Biochemist: How does an antibody grip a surface that mixes charged arginines, polar histidines, nonpolar prolines and exposed loop backbone? That is the problem at this site on 2'-5' RNA ligase.

The target sequence is: MHSLELLLDPASDEAVRDEWRVLSAAGLPSQGDHAGTSNAPHVTLVARPGLDPAADPRLLPLSAALPLPAELGGLLLFGAPPRGLVLVRPVVVTGELLDLHARVHESLGGAGDVPHTVPGRWTPHVTLASRLTPEQVARAVDALADADIPSTRPVVLSQLRRWDPSTGAIIALGPVTADEGDGAGRRPRRSGERTRDGLE

The starting antibody Fv is: VH: QVQLKESGPGLVAPSQSLSITCTVSGFSLDFYSNNWIRQPPGKGLEWLGMILYDGQTYYNSALKSRLSITKDNSKSQVFLKMNSLQTDDTARYYCARTWEHDGYLIAPDYWGQGTLVTVSA VL: DIQMTQTTSSLSASLGDRVTISCRASHDISNYLNWYQQKPDGTLKLLIYYASILMSGVPSRFSGSGSGTDYSLTISNLEQEDVATYFCQQLYGDYGTFGGGTKLEIK

This is the structural model for those sequences.
């Protein structure tokens, strides 16, 4: 599935990765168990069977809304037995977040969206673990509490990216950092370059 | 360009095993999952099972004891094996791409053309 | 165990007609309902998912509606290429159950 995703700033990213490590250390499923440099805490804005790269120029200006302060809420479950439960933290829904989401969808046009990513039906979230049994969910709640993981946390949504699972490519959609932005002819951040994309 | 193509034996004798290969292109089995569905002649569609991107499998409970789904990501191939065939296993067998998102299974969006398997003495 | 029923197994209509195909679930499936087109050569294509969301490249004359247990596929301005069998499928609580199909013919 092709996706458009918001990444967290480095401090928020590390905080979510700490939650992933707590789950792994408890012998539970964890998003941190996935290898590769493309595996990062993120919020999905769009998920579709395909995304046309020709839309990228229309999406790039929307990254001007970033960085965006936000908050992760308490634990939430998606999914159901028998495929398993998904443990997530919702992003507290604000007008600014909903506006960014709506503008991304307007700029894309088209259809084929995963239902819970559609405007008006969106539940923004960051995934902690997938394919848990109900018993494993109970253990996950205990493990996070025992590790003094806060029930809510301020975060910063910092970057927009596109994920292309046909090639494993990550396309950075900004904002451009001060390091790499100087006048006309600026190039994208290094985060989208070969040395750090998800093709490993 | 997403494509799936099933390749099977055509004719199989009763009590023997069926092996079908689905060869995919235009997407990676590292990131997408695969369904097997069959259609007996003149009848509707029956879900057989699936293999997720990470190798987890699920099977139709009525058929589970006879089914095995495996894959080889490096060859872009998914395999269906069905044991103890009977004449009512005669069907067109399809593979179809799927994906899960947040624990929800996404509708199979691309299908192969299917391969006919006839079980006959 | 969710059962899917398409009570009309066969339907005949004229070019340009508006055609409605019905699908009923034994339980509330909360719009987790898909529609597929199977052409006479056996080729299958997903048309609509989540009851009403069109797949990319599907003509706008196709639409889906319904909620709860009762769902419909509508084809406005029927064309020759729409000759096919149409299947509904639920993906609410398991790995999917298909309806029996509705064969559409041009008279």
């Amino acid at each position: 599935m092709h996706s458009l995703e918001l990444l967290l700033d480095p401090a928020s990213d590390e905080a979510v990765r700490d939650e992933w490590r707590v789950l792994s250390a408890a012998g539970l499923p964890s998003q941190g168990d996935h290898a590769g440099t493309s595996n990062a805490p993120h919020v999905t804005l769009v998920a579709r069977p395909g995304l046309d790269p020709a839309a990228d120029p229309r999406l790039l200006p929307l990254s001007a809304a970033l960085p965006l302060p936000a908050e992760l809420g308490g634990l939430l479950l998606f999914g159901a037995p028998p495929r398993g439960l998904v443990l997530v933290r919702p992003v507290v829904v604000t007008g600014e977040l909903l506006d960014l989401h709506a503008r991304v969808h307007e700029s894309l046009g088209g259809a084929g969206d995963v239902p819970h990513t559609v405007p008006g039906r969106w539940t923004p979230h960051v995934t902690l673990a997938s394919r848990l049994t109900p018993e494993q969910v109970a253990r996950a709640v205990d493990a996070l509490a025992d590790a003094d993981i806060p029930s809510t946390r301020p975060v910063v949504l910092s970057q927009l990216r596109r994920w292309d699972p046909s090639t494993g490519a990550i396309i950075a959609l900004g904002p451009v950092t001060a390091d790499e932005g100087d006048g006309a002819g600026r190039r994208p951040r290094r985060s989208g370059e070969r040395t750090r994309d998800g093709l490993e | 360009q997403v494509q799936l193509k099933e390749s099977g034996p055509g004719l199989v004798a009763p009590s023997q095993s069926l092996s079908i290969t689905c060869t995919v292109s235009g997407f990676s089995l590292d990131f997408y999952s695969n369904n097997w569905i069959r259609q007996p002649p003149g009848k509707g569609l029956e879900w057989l099972g699936m293999i997720l991107y990470d190798g987890q499998t699920y099977y139709n409970s009525a058929l589970k004891s006879r089914l095995s789904i495996t894959k080889d990501n490096s060859k872009s191939q998914v395999f269906l094996k069905m044991n103890s065939l009977q004449t009512d296993d005669t069907a067109r067998y399809y593979c179809a791409r799927t994906w899960e998102h947040d624990g929800y299974l996404i509708a199979p969006d691309y299908w192969g053309q299917g391969t006919l398997v006839t079980v006959s003495a | 165990d969710i059962q899917m029923t398409q009570t009309t197994s066969s339907l005949s209509a004229s070019l340009g007609d508006r055609v409605t195909i019905s699908c009923r679930a034994s339980h509330d499936i909360s719009n987790y309902l898909n529609w597929y087109q199977q052409k006479p050569d056996g080729t299958l294509k997903l048309l609509i998912y989540y009851a009403s969301i069109l797949m990319s490249g599907v003509p706008s004359r196709f639409s889906g509606s319904g909620s709860g247990t009762d769902y419909s596929l509508t084809i406005s301005n029927l064309e020759q290429e729409d000759v096919a069998t149409y299947f509904c499928q639920q993906l609410y609580g398991d790995y999917g159950t298909f309806g029996g199909g509705t064969k559409l013919e041009i008279k």

Structural biologist: The structures and binding outcomes here are all computed, and none is measured. Numbering is sequential along each chain, and binder residues are marked heavy or light.

Biochemist: With heavy Leu52 to Gly and light Tyr50 to Ile, does the design bind less or more avidly than the start?

Structural biologist: About equally, by prediction. Heavy Gly52, in CDR-H2, gives up most of leucine's contact with target Arg131. Light Ile50, in CDR-L2, keeps target Pro115 but loses the hydrogen bond to target Arg121. The pose shifts and heavy Tyr58 bonds to target Arg131, perhaps compensating. The start remains the running best.

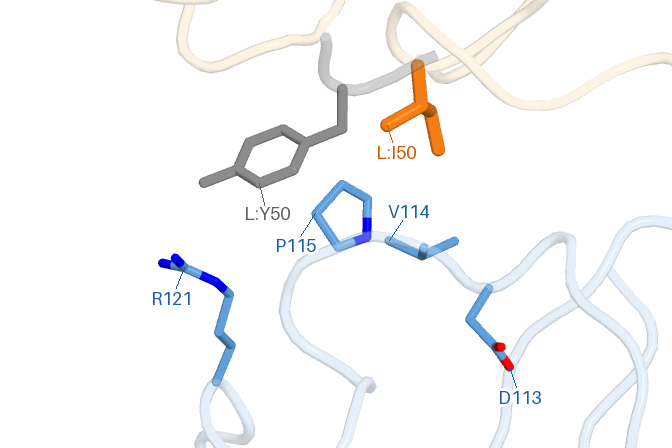
Light Tyr50 to Ile, with the old side chain gray, the new one orange, and target residues including Pro115 and Arg121 blue. In every panel, a dashed line is a polar contact in that particular model; the discussion ignores those that don't recur across predictions.

Biochemist: Would heavy Leu52 to Gln help or hurt the interaction?

Structural biologist: Neither, really, in the model. Glutamine still lies against target Arg131 and adds a hydrogen bond, but some packing disappears elsewhere. The new bond may only repay the cost of removing water from the amide.

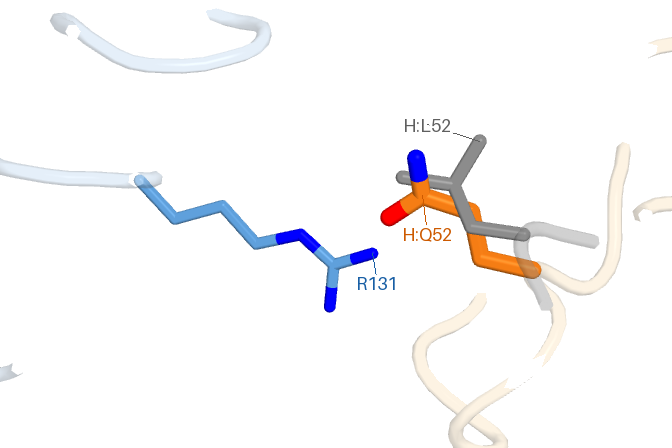
Heavy Leu52 to Gln, with target Arg131.

Biochemist: Should I prioritize heavy Phe31 to Leu?

Structural biologist: No, predicted binding falls. This CDR-H1 ring rests against target Trp163, Pro165 and Gly168. Leucine no longer reaches the glycine, and neighboring heavy Tyr32 loses its hydrogen bond to the target Met1 backbone. A broad aromatic face probably covers this patch better.

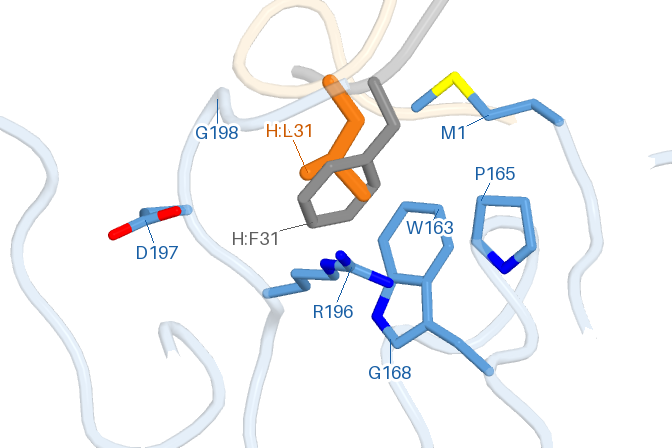
Heavy Phe31 to Leu, with target Trp163, Pro165 and Gly168.

Biochemist: Does heavy Leu52 to Glu with heavy Trp99 to Lys bind less or more avidly than the running best?

Structural biologist: Less avidly, the model says. Glutamate adds a salt bridge to target Arg131, while lysine, in CDR-H3, touches target Met1 as tryptophan did. Replacing a large ring with a charge beside methionine may outweigh the bridge, but neither mutation is tested alone.

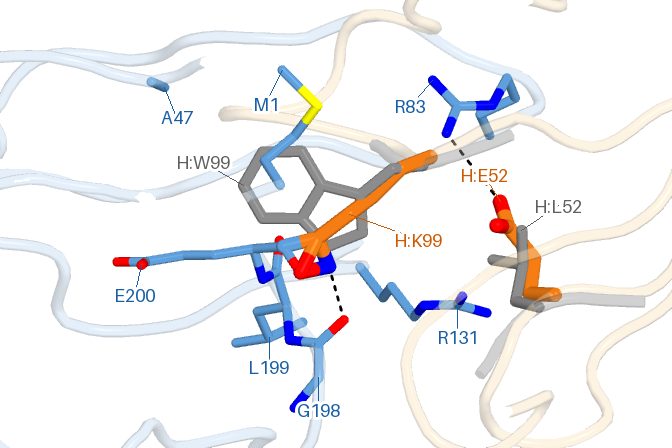
Heavy Trp99 to Lys and Leu52 to Glu, with target Met1 and Arg131.

Biochemist: Would heavy Tyr32 to Ser with heavy Arg97 to Leu help or hurt?

Structural biologist: Neither is expected. Serine abandons tyrosine's contacts with target Met1 and Pro165, and leucine loses arginine's glancing contact with target Pro49. The binder settles differently, bringing heavy Phe27 against target Pro165 and Ser166, which may offset the losses.

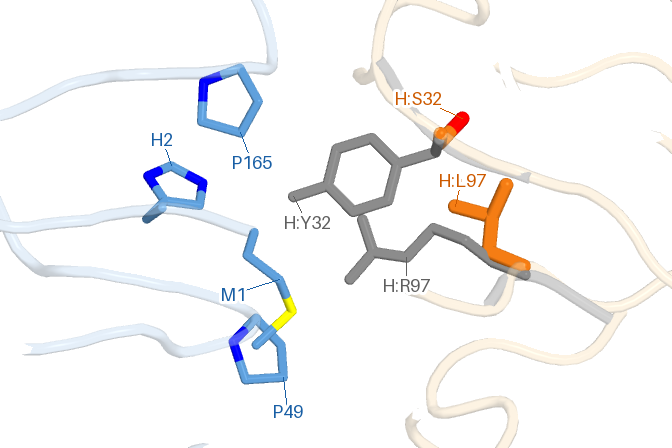
Heavy Tyr32 to Ser and Arg97 to Leu, with target Met1, Pro49 and Pro165.

Biochemist: Is heavy Tyr32 to Arg with heavy Tyr58 to Glu a design to prioritize?

Structural biologist: No, predicted binding falls sharply. In the running best, heavy Tyr32 meets target Met1 and Pro165, while heavy Tyr58 grazes target Pro82, Arg83 and Arg131. The variant cannot be placed reliably, so contacts cannot explain the fall or tell us which new charge matters.

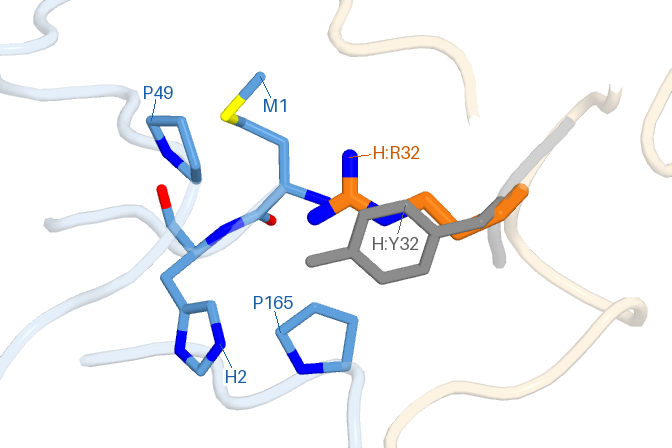
Heavy Tyr32 to Arg, laid onto the earlier design's pose, with target Met1 and Pro165.

Biochemist: Take heavy Tyr32 to Val, Leu52 to Trp and Arg97 to Val together. Is binding weaker or stronger?

Structural biologist: About the same, as computed. Neither valine holds the target steadily, and tryptophan takes over leucine's place against target Arg131. Heavy Gln56 and Tyr58 gain hydrogen bonds to that arginine, possibly balancing the lost tyrosine contacts. We still carry the starting design forward.

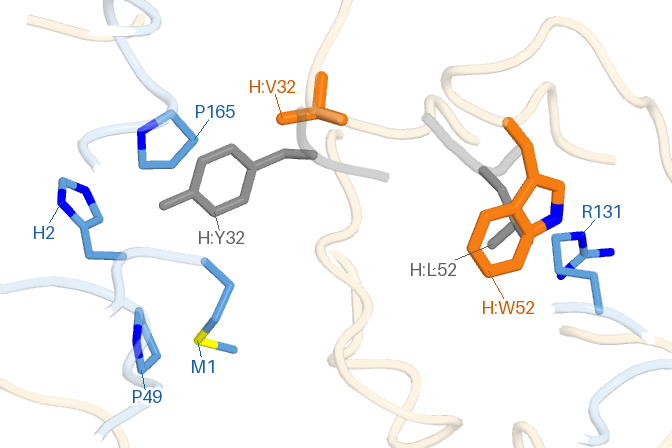
Heavy Tyr32 to Val and Leu52 to Trp, with target Met1, Arg131 and Pro165.

Biochemist: Would heavy Asp102 to Glu with light Tyr95 to Gln help or hurt?

Structural biologist: Help greatly, by prediction, making this the running best. In CDR-H3, aspartate touches target Phe78 and hydrogen-bonds to target His116 and His125; glutamate keeps just the His125 bond. In CDR-L3, glutamine gives up tyrosine's packing against target Pro82 and Arg83. Elsewhere, heavy Tyr53 gains a bond to the target Gly198 backbone.

A longer acid might let the loop sit more comfortably, but the contacts do not readily explain so large a gain, and neither mutation can take sole credit.

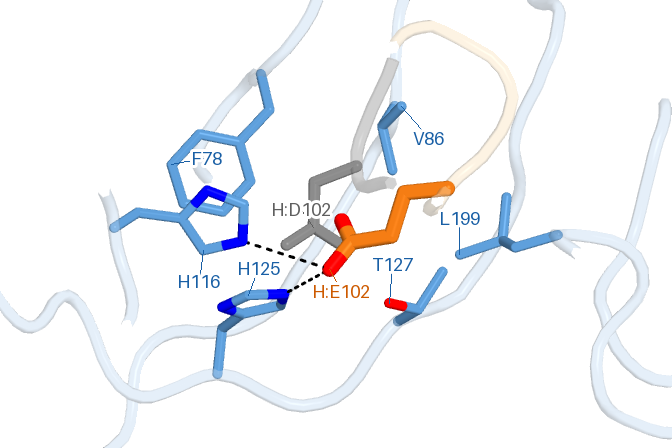
Heavy Asp102 to Glu, with target Phe78, His116, His125 and Thr127.

Biochemist: Should I prioritize adding heavy Met50 to Trp, heavy Tyr104 to Ser and light Gly93 to Trp?

Structural biologist: No particular reason; modelled binding is about unchanged. Heavy Ser104 loses the ring's contacts with target Gly79 and Val86 and only brushes target Arg83, as does the new heavy Trp50. Light Trp93 trades a backbone hydrogen bond to that arginine for packing against target Pro82.

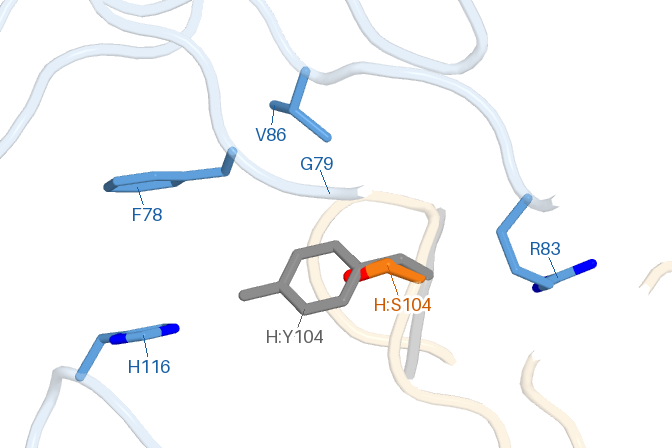
Heavy Tyr104 to Ser, with target Gly79, Arg83 and Val86.

Biochemist: Does heavy Glu100 to Ser with heavy Tyr104 to Gln bind less or more avidly?

Structural biologist: About equally, in the prediction. Serine forfeits a salt bridge to target Arg131. Glutamine stays against target Gly79 and gains backbone-mediated hydrogen bonds with target Arg83 and Gly84. Either these changes cancel or the bridge contributes little.

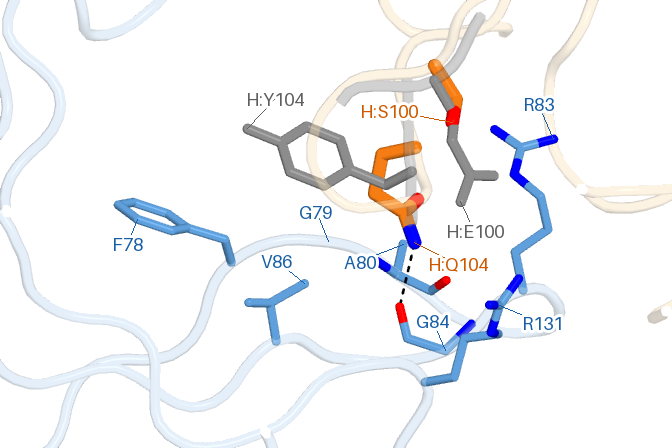
Heavy Tyr104 to Gln and Glu100 to Ser, with target Arg83, Gly84 and Arg131.

Biochemist: Would heavy Trp99 to Phe with heavy Tyr104 to Phe help or hurt?

Structural biologist: Neither, by computation, so the running best stands. Heavy Phe99 preserves the contacts with target Met1 and Pro49, and heavy Phe104 those with target Gly79 and Val86. Plain aromatic rings seem sufficient for that packing.

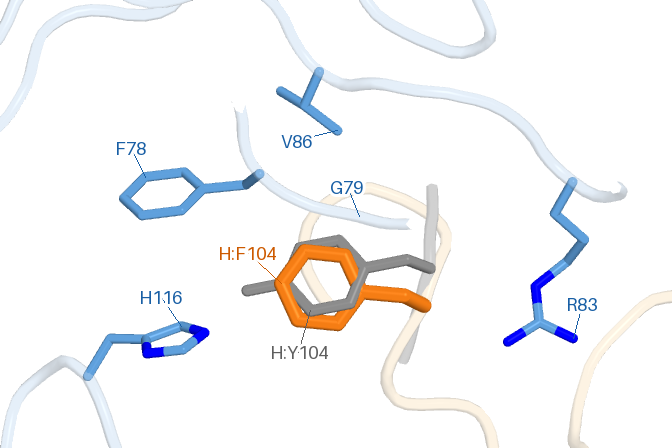
Heavy Tyr104 to Phe, with target Gly79 and Val86.

Biochemist: Does a design with heavy Ser28 to Leu, heavy His101 to Tyr and light Ile53 to Val deserve priority?

Structural biologist: Yes, predicted binding rises, and all three enter the running best. Heavy Leu28 lies against target Ser166 and Thr167, where serine hardly reached. Heavy Tyr101 loses histidine's hydrogen bond to target His116 but adds target Ala47 to its contacts with Met1 and Val114. Light Val53 keeps target Gly112 and Pro115 while releasing Val114. Fuller packing is a plausible cause, though the contributions are not separated.

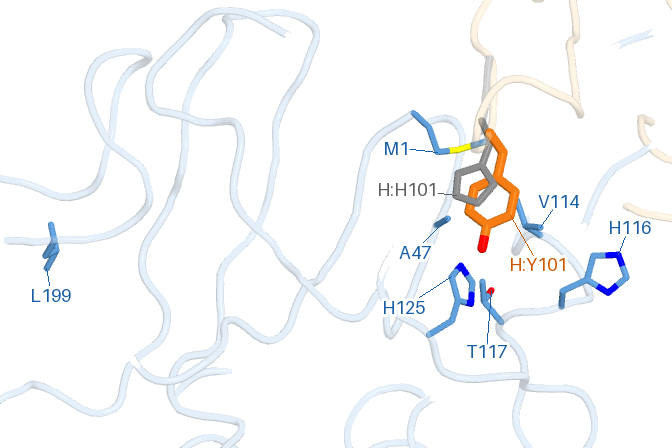
Heavy His101 to Tyr, with target Met1, Ala47, Val114 and His116.

Biochemist: Does heavy Leu105 to Pro bind less or more avidly than that?

Structural biologist: More avidly, the model predicts, and it becomes the running best. Leucine's contact with target Val114 gives way to a hydrogen bond from proline's backbone to target Arg83. Nearby, the heavy Glu102 backbone bonds to target Ser130, and heavy Tyr104 to the backbones of target Leu85 and Arg131. Proline restricts backbone rotation, so it may favor a CDR-H3 shape that aligns these partners.

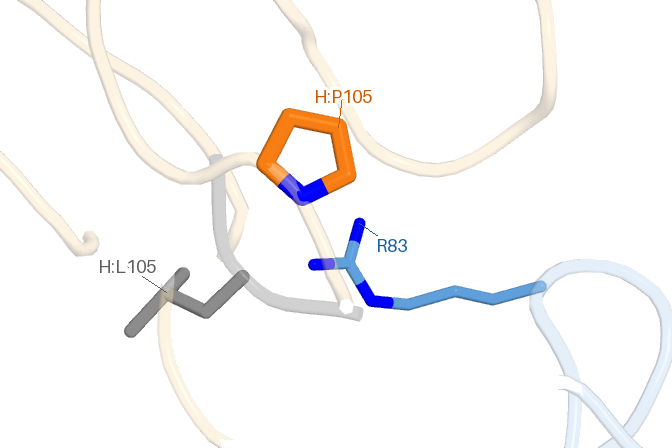
Heavy Leu105 to Pro, with the old binder laid onto the new pose beside target Arg83.

Biochemist: Would heavy Tyr104 to His, light Tyr32 to Gln and light Tyr50 to Met help or hurt?

Structural biologist: Neither, really, as modelled, so they are not kept. Histidine bonds to the backbones of target Arg83 and Gly84 instead of Leu85 and Arg131. Light Gln32 retains target Arg83, and light Met50 adds target Val114 to Pro115. Heavy Pro105 loses its hydrogen bond, but the exchange appears roughly even.

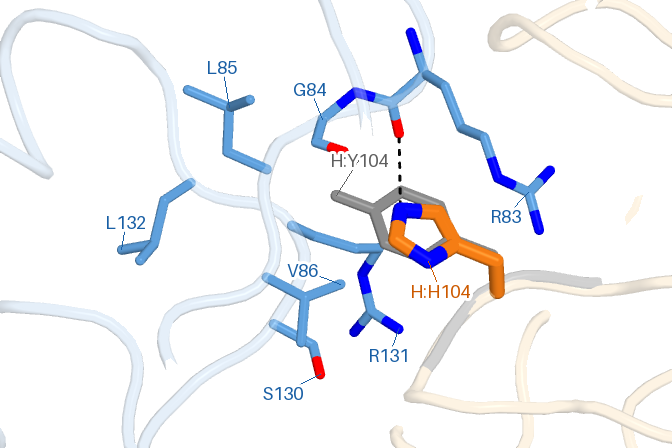
Heavy Tyr104 to His, with target Arg83, Gly84, Leu85 and Arg131.

Biochemist: Which design is best overall?

Structural biologist: The one carrying heavy Ser28 to Leu, His101 to Tyr, Asp102 to Glu and Leu105 to Pro, with light Ile53 to Val and Tyr95 to Gln. Its predicted binding is far better than the start's, and its interface is modelled with confidence.

Its sequence is: VH: QVQLKESGPGLVAPSQSLSITCTVSGFLLDFYSNNWIRQPPGKGLEWLGMILYDGQTYYNSALKSRLSITKDNSKSQVFLKMNSLQTDDTARYYCARTWEYEGYPIAPDYWGQGTLVTVSA VL: DIQMTQTTSSLSASLGDRVTISCRASHDISNYLNWYQQKPDGTLKLLIYYASVLMSGVPSRFSGSGSGTDYSLTISNLEQEDVATYFCQQLYGDQGTFGGGTKLEIK

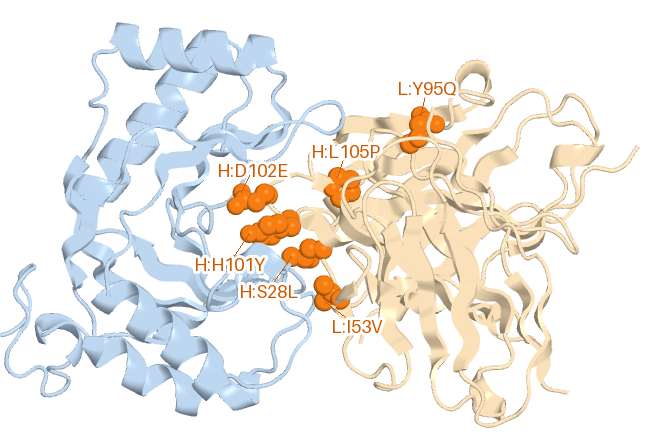
The final complex, with the target pale blue, the binder pale orange, and side chains that differ from the start as orange spheres.

Biochemist: So what does this target want from a binder?

Structural biologist: The predictions favor a CDR-H3 that combines aromatic packing with hydrogen bonds. That means rings at heavy 99 and 101 against target Met1 and Val114, glutamate at heavy 102 reaching target His125 and Thr127, and proline at heavy 105. In CDR-H1, they favor heavy Phe31 on target Trp163 and Pro165, with heavy Leu28 alongside. Light Tyr49 bonds to the target backbone from Gly112 to Val114, and light Tyr92 holds the loop around target Arg83, though neither is varied.

Heavy Phe31 and Pro105 have the clearest support, since single mutations isolate them. Heavy 52 and 104 accept varied side chains, and extra polar contacts to target Arg131 bring no evident predicted gain. The predictions argue against leucine at heavy 31 and against two charged pairs: heavy Glu52 with Lys99, and especially heavy Arg32 with Glu58.